# Editing a nanobody against a restriction enzyme R protein domain

The target is a type I restriction enzyme R protein N-terminal domain-containing protein from an unclassified Parcubacteria group organism.

Target sequence: MYNLQQTFQLTGFGIFDFSWVLNDKRDDSEDAQARARAKFYFELLEIYDYPPSRVEFDVIAPGRKIADIVVYSDSAHTKPFLVAQCREDWIRDEVFVVECSELMDMARAMQAAYCVCIAGSRRRIVRLADEEDLRVLPAWQG

Starting nanobody, numbered sequentially like the target: QVQLVESGGGLVQAGGSLRLSCAASGSISSYLVVGWYRQAPGKQRELVAAIKISGRTKYADSVKGRFTLSRDNAKNTVYLQMNSLKPEDTAVYYCNVYEGNNYWGQGTQVTVSS

A model of the two together, with the target as the first chain:
């Protein structure tokens, strides 16, 4: 089983040394979703500089739905900041569109500021206050 | 979908300087990571310098204090100022952008003679 967090701690170089590893060709294995989540988690920590203490996986949301990744604005995990779903790079475009719409509803119910839907190179990042599509998330400011 | 064009390579004597440029087709300030890698014959491609969306930079230990990464967002261009060049810096230098996928330029040759 792939342990991305432990690998980050051991290498010390972050994504700059991982760019060729993280940009793998299409992954059709049954672990593909787990790898997509690990890739986004890596981006949060190493590119956006979000503290690992603010990130939680498999969070139960209203309606008995599960959010893949939630980033909290507080270390006690009481104030969702960002809600994300990460899917396999091979899902159909119409599935991706539906997943993004459902995630937006979930993120609003959790009162998050941002919603992120990812399937390989396809990304949709939405600032929920004004429903603006963004190219990137804000970096962590401390 | 990102096109990258490197320039500025060439032949220079040890102790000299070169400035590499990389022009990007999109808005360079919105990419997750922008930077430079290099590859010498028979060696693996290695990181030289990179800047993250957060604004933080990282340099390879072998170039710290000699190389400086900068960018001009208005021109969508990133620069690598290389000072105090050594023969060991001889390599093909590649511009790189990461935004979920990696994009690479064609490379520009830097040769440092002693």
């Amino acid at each position: 089983m792939y342990n991305l967090q432990q690998t980050f701690q051991l290498t010390g170089f972050g994504i700059f040394d991982f760019s060729w590893v993280l940009n793998d060709k299409r992954d059709d294995s049954e672990d593909a979703q787990a790898r997509a989540r690990a890739k986004f988690y890596f981006e949060l920590l190493e590119i956006y500089d979000y503290p690992p203490s603010r990130v939680e996986f498999d969070v139960i949301a209203p309606g008995r739905k599960i959010a893949d990744i939630v980033v909290y604005s507080d270390s006690a995990h009481t104030k969702p900041f960002l809600v994300a779903q990460c899917r396999e790079d091979w899902i159909r475009d119409e599935v991706f569109v539906v997943e993004c719409s459902e995630l937006m509803d979930m993120a609003r119910a959790m009162q998050a500021a941002y919603c992120v839907c990812i399937a390989g190179s396809r990304r949709r990042i939405v600032r929920l206050a004004d429903e603006e599509d963004l190219r990137v998330l804000p970096a962590w400011q401390g | 979908q990102v096109q990258l064009v490197e320039s500025g390579g060439g032949l220079v004597q040890a102790g000299g300087s070169l400035r590499l440029s990389c022009a990007a087709s999109g808005s360079i300030s919105s990419y997750l990571v922008v930077g430079w890698y290099r590859q010498a014959p028979g060696k693996q491609r290695e990181l030289v310098a990179a800047i993250k969306i957060s604004g933080r930079t990282k340099y390879a230990d072998s170039v710290k204090g000699r190389f400086t990464l900068s960018r001009d967002n208005a021109k969508n261009t990133v620069y690598l100022q290389m000072n105090s060049l050594k023969p060991e810096d001889t390599a093909v230098y590649y511009c790189n952008v990461y935004e979920g996928n990696n994009y690479w330029g064609q490379g520009t040759q830097v040769t440092v003679s002693s």

All structures here, and the binding outcomes drawn from them, are computed rather than measured.

## 1. V33P and Y98D

The binder is altered by V33P in CDR1 and Y98D in CDR3, and its predicted grip loosens greatly. In the starting design, V33 rests against target F16 and I47, while Y98 lies against target I15, K39, E43 and I47 and hydrogen-bonds to E43. The variant has no reliable pose. Aspartate would bring negative charge near E43, and proline removes a backbone NH, so either could be responsible.

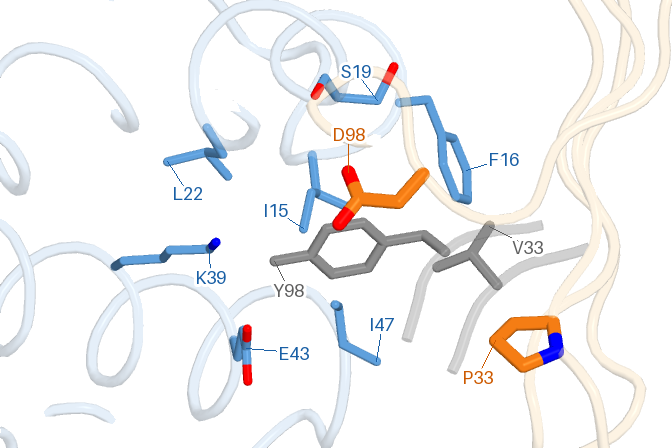
Y98D and V33P laid onto the earlier pose near target F16, K39, E43 and I47, with old side chains gray, new ones orange and target residues blue. In every panel, a dashed line is a polar contact in that particular model; some don't hold up in repeat predictions, and the text doesn't count them.

## 2. S54D and Y98G

The pair S54D, in CDR2, and Y98G is predicted to weaken the interaction severely. Binder S54 hydrogen-bonds to target D49 in the current lead, but the variant cannot be placed with confidence. Aspartate would face a like charge there, and glycine gives up all of the tyrosine's packing.

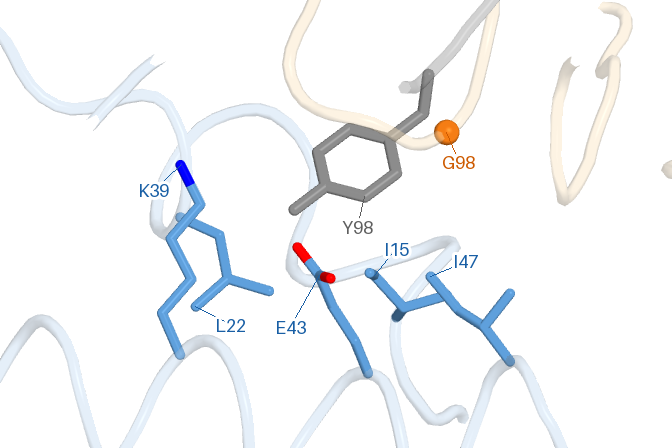
Y98G laid onto the earlier pose near target K39, E43 and I47.

## 3. S54T and Y98R

The computed outcome of S54T with Y98R is a large loss of engagement, and the pose is uncertain. Threonine keeps a hydroxyl for target D49, and arginine could in principle pair with target E43. The result suggests that a favorable charge is no substitute for the aromatic ring, although threonine's contribution is unknown.

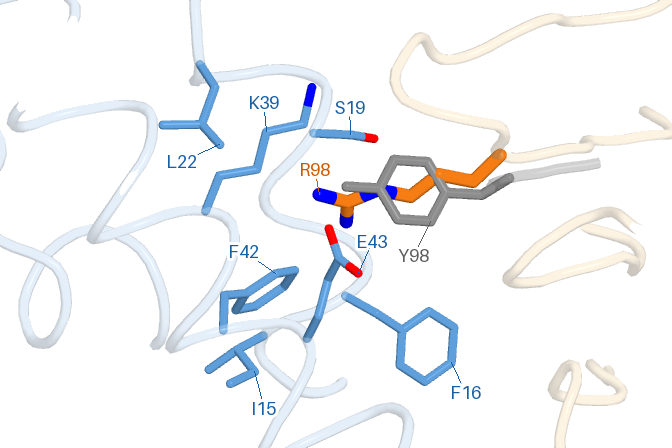
Y98R near target F16, K39 and E43.

## 4. R56T and Y98N

Once R56T in CDR2 and Y98N are in the sequence, expected affinity is far lower. Threonine cannot reproduce the salt bridge from binder R56 to target D49, and asparagine offers little surface to target I47. No dependable pose emerges. Replacement of Y98 is the common thread so far, though always with a second edit.

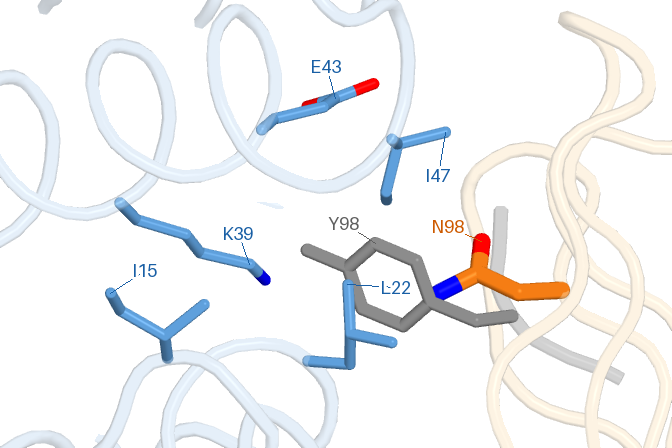
Y98N near target K39, E43 and I47.

## 5. N101E and N102D

CDR3 is altered by N101E and N102D, and the modelled grip loosens. In the current lead, binder N101 leans on target S121 and binder N102 only grazes target N23. The variant's placement is unresolved, and these modest contacts do not explain the loss. Two adjacent new acids may suit this loop poorly.

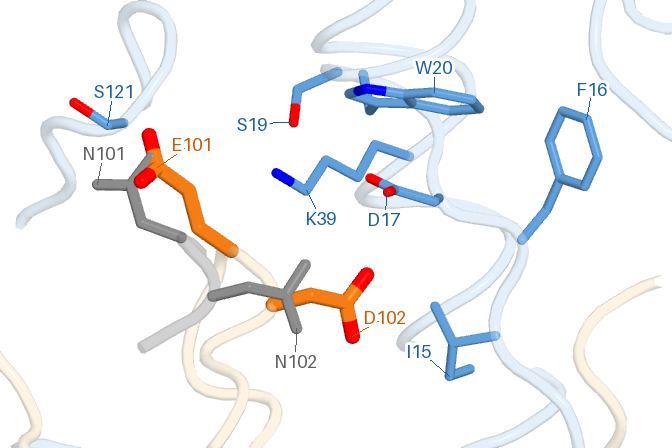
N101E and N102D near target D17, K39 and S121.

## 6. I53F and S54R

The thing to know about I53F with S54R, both in CDR2, is that the predicted interaction is much weaker. Binder I53 fits against target Y48 and V136, where a phenyl ring may be too bulky. Arginine could complement target D49, but it needs far more room than serine. Without a trustworthy pose, both explanations remain conjecture.

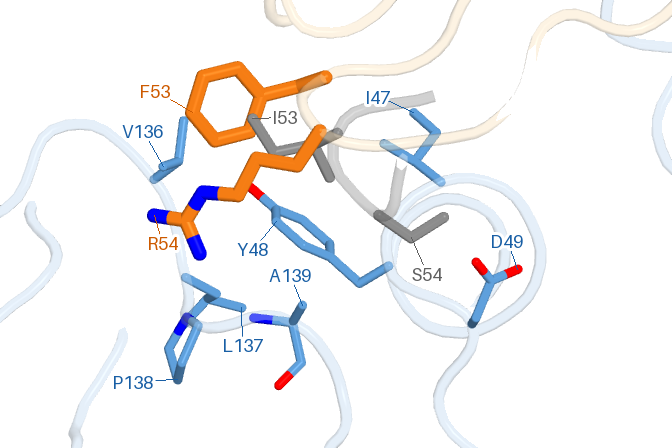
I53F and S54R near target Y48, D49 and V136.

## 7. S30E and N101E

For S30E in CDR1 together with N101E, the computed outcome is essentially no change. Binder position 30 trades a hydrogen bond to target R135 for a salt bridge. Binder E101 only brushes target S121, while binder K52 gains contact with target I15. Gains and losses may cancel, and the edits are not kept. Evidently E101 can be tolerated in this pairing.

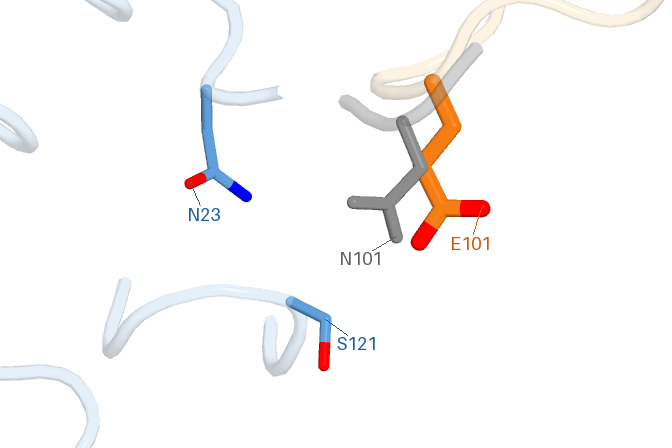
N101E near target N23 and S121.

## 8. S30G and G100D

With S30G and the CDR3 edit G100D in place, predicted affinity is lower. Glycine removes the hydroxyl that binder S30 offers to target R135. Binder G100 hydrogen-bonds to target K39 through its backbone, and an aspartate there might be repelled by target E43. The variant's pose is too uncertain to tell.

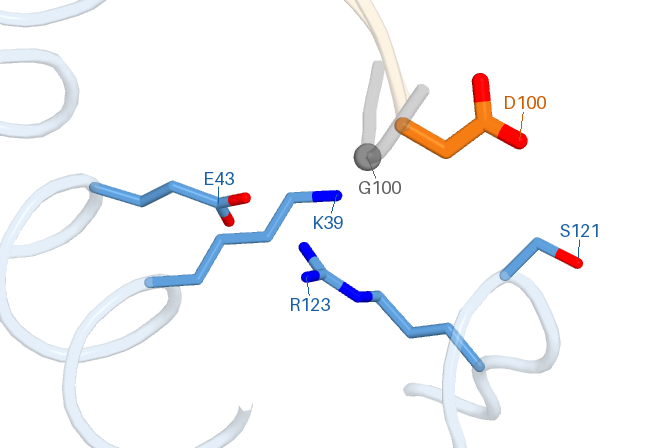
G100D near target K39, E43 and R123.

## 9. R56K and E99Q

The binder is altered by R56K and, in CDR3, E99Q, and its predicted grip tightens. Binder K56 preserves the salt bridge to target D49 and also packs against it. Binder position 99 exchanges a salt bridge with target R135 for a hydrogen bond to that residue's backbone. A neutral amide may be cheaper to bury than a carboxylate, though neither edit is isolated. Both pass into the current lead.

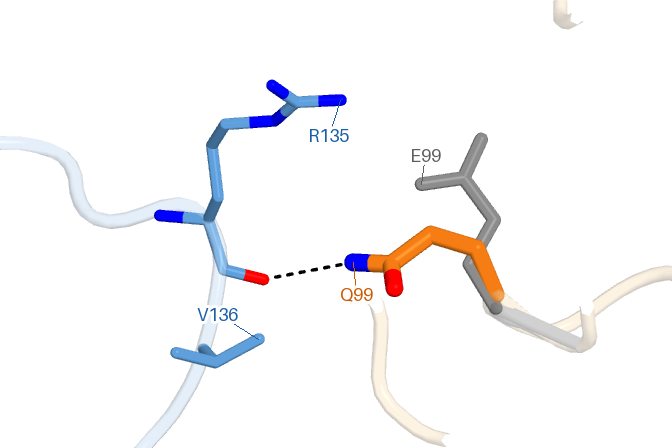
E99Q near target R135 and V136.

## 10. K58H and Y98N

Combining K58H in CDR2 with Y98N is predicted to weaken the interaction sharply. In the current lead, binder K58 lies against target F16, and Y98 contacts target V21, K39, E43 and I47, keeping its hydrogen bond to E43. No credible pose is found for the variant. Y98N has now fared badly with two different partners, which points toward the missing tyrosine.

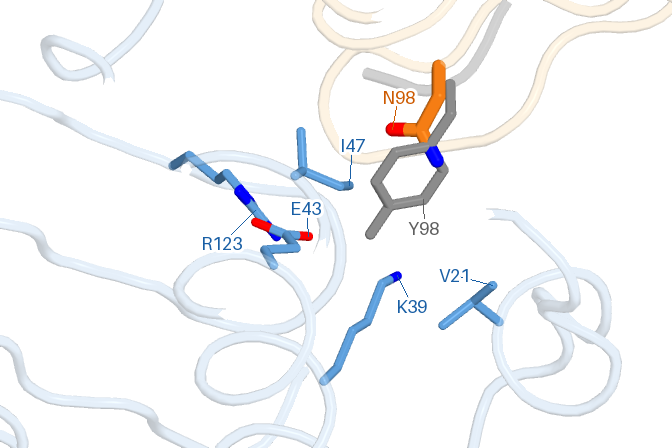
Y98N laid onto the earlier pose near target V21, K39, E43 and I47.

## 11. Y31N and L32Q

The modelled outcome of Y31N and L32Q, both in CDR1, is a large loss. Binder Y31 rests on target R135, and binder L32 sits against the hydrophobic patch of target I47, Y48 and V136. The variant has no settled position. Polar amides probably cover these surfaces less well than a ring and a leucine.

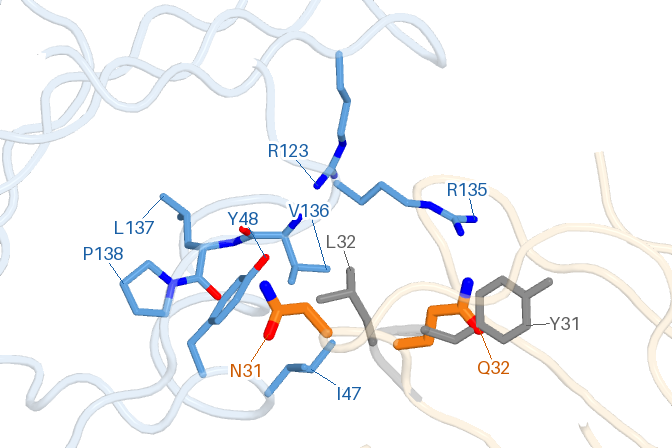
Y31N and L32Q laid onto the earlier pose near target I47, Y48, R135 and V136.

## 12. Y31W and L32A

Once Y31W and L32A are introduced, expected affinity is far lower, again without a reliable pose. Tryptophan retains an aromatic face for target R135, but alanine is probably too short to span target I47, Y48 and V136. Size as well as hydrophobicity may matter at binder position 32, although Y31 also changes in both variants.

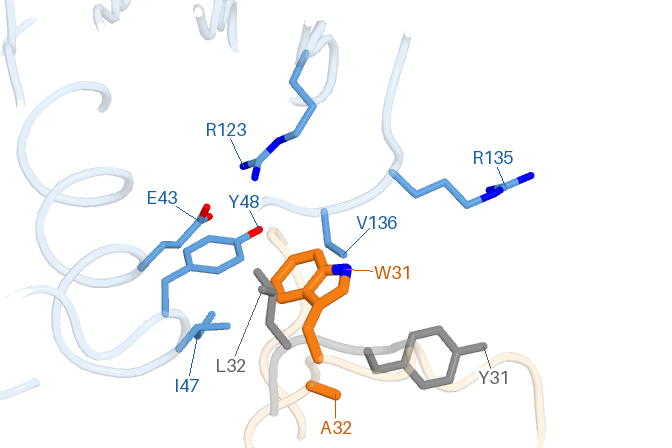
Y31W and L32A near target I47, Y48, R135 and V136.

## 13. S54G and G100Y

The binder is altered by S54G and G100Y, and the computed grip tightens. Binder G54 gives up the hydrogen bond to target D49 and only skims target A139. Binder Y100 keeps the backbone hydrogen bond to target K39 and adds one to target S121. It also packs against target E43, S121 and R123 and hydrogen-bonds to the backbone of target R135. Binder N101 gains a hydrogen bond to S121 as well.

The tyrosine plausibly fills space that glycine leaves empty, but the credit belongs to the pair, and both edits join the current lead. The serine's bond to D49 appears dispensable, so its loss alone is unlikely to explain the earlier results at position 54.

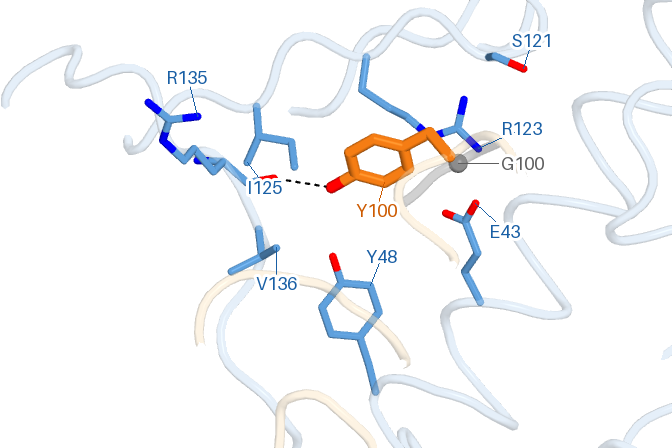
G100Y near target E43, S121, R123 and R135.

## 14. K58L and N101E

The pair K58L and N101E is predicted to strengthen the interaction. Binder K58, by now only grazing target G12, becomes a leucine with no persistent target contact. Binder position 101 goes from hydrogen-bonding to target S121 to packing against it. These contacts do not explain the gain, which comes with a shift in pose. N101E has accompanied a loss, no change and a gain, so its value is uncertain and may depend on context. Both edits are carried forward.

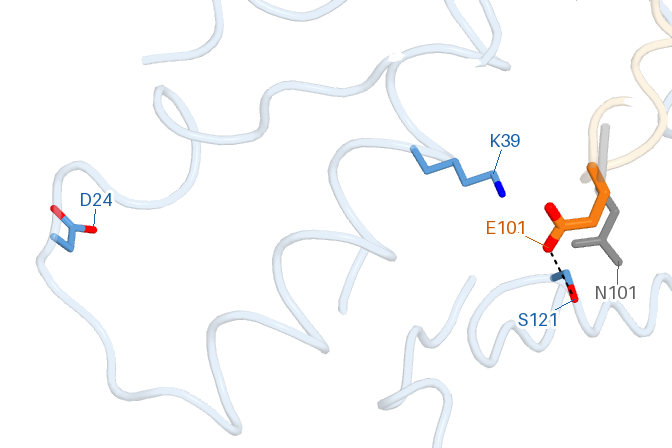
N101E near target D24, K39 and S121.

## 15. L32N and Y98H

The computed outcome of L32N with Y98H is a large loss, and the current lead stands. The variant cannot be positioned with confidence. Asparagine puts a polar group where leucine meets target I47, Y48 and V136. Histidine keeps a ring near target K39, E43 and I47, but probably lacks the reach of tyrosine's hydroxyl toward E43.

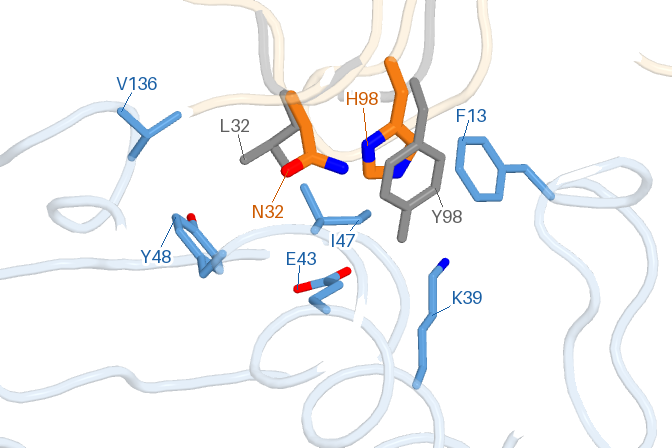
L32N and Y98H laid onto the earlier pose near target E43, I47, Y48 and V136.

## The resulting design

The best design is variant 14, which carries S54G, R56K, K58L, E99Q, G100Y and N101E. It is predicted to bind far better than the start, with moderate confidence in the modelled interface.

Final sequence: QVQLVESGGGLVQAGGSLRLSCAASGSISSYLVVGWYRQAPGKQRELVAAIKIGGKTLYADSVKGRFTLSRDNAKNTVYLQMNSLKPEDTAVYYCNVYQYENYWGQGTQVTVSS

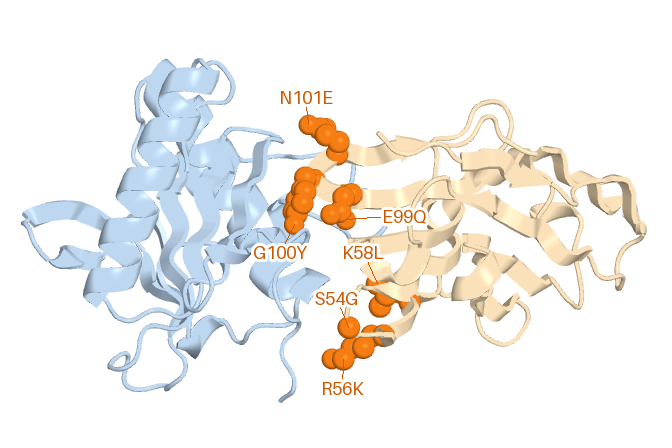
The final complex, with the target pale blue, the binder pale orange and side chains that differ from the start as orange spheres.

## What the target asks of a binder

The predictions favor hydrophobic cover for target I47 and Y48, on a helix, and V136, in a loop. Binder L32 and I53 meet Y48 and V136, while L32 and V33 rest on I47. Binder K52 supplies the positive charge for target D49 and hydrogen-bonds to the backbone of target E46.

In CDR3, the models favor two tyrosines. Binder Y98 lies across target K39, E43 and I47 and hydrogen-bonds to E43. Binder Y100 packs against target E43 and R123 and hydrogen-bonds to target K39, Y48 and the R135 backbone. Between the tyrosines, neutral Q99 also engages that backbone, and beyond them binder E101 rests on target S121.

The predictions argue most consistently against replacing binder Y98 or putting small or polar residues at 32. More tentatively, they disfavor proline at 33, extra bulk at 53 or 54, aspartate at 100, and acids at both 101 and 102. Every edit is tested in a pair, so each preference is an inference.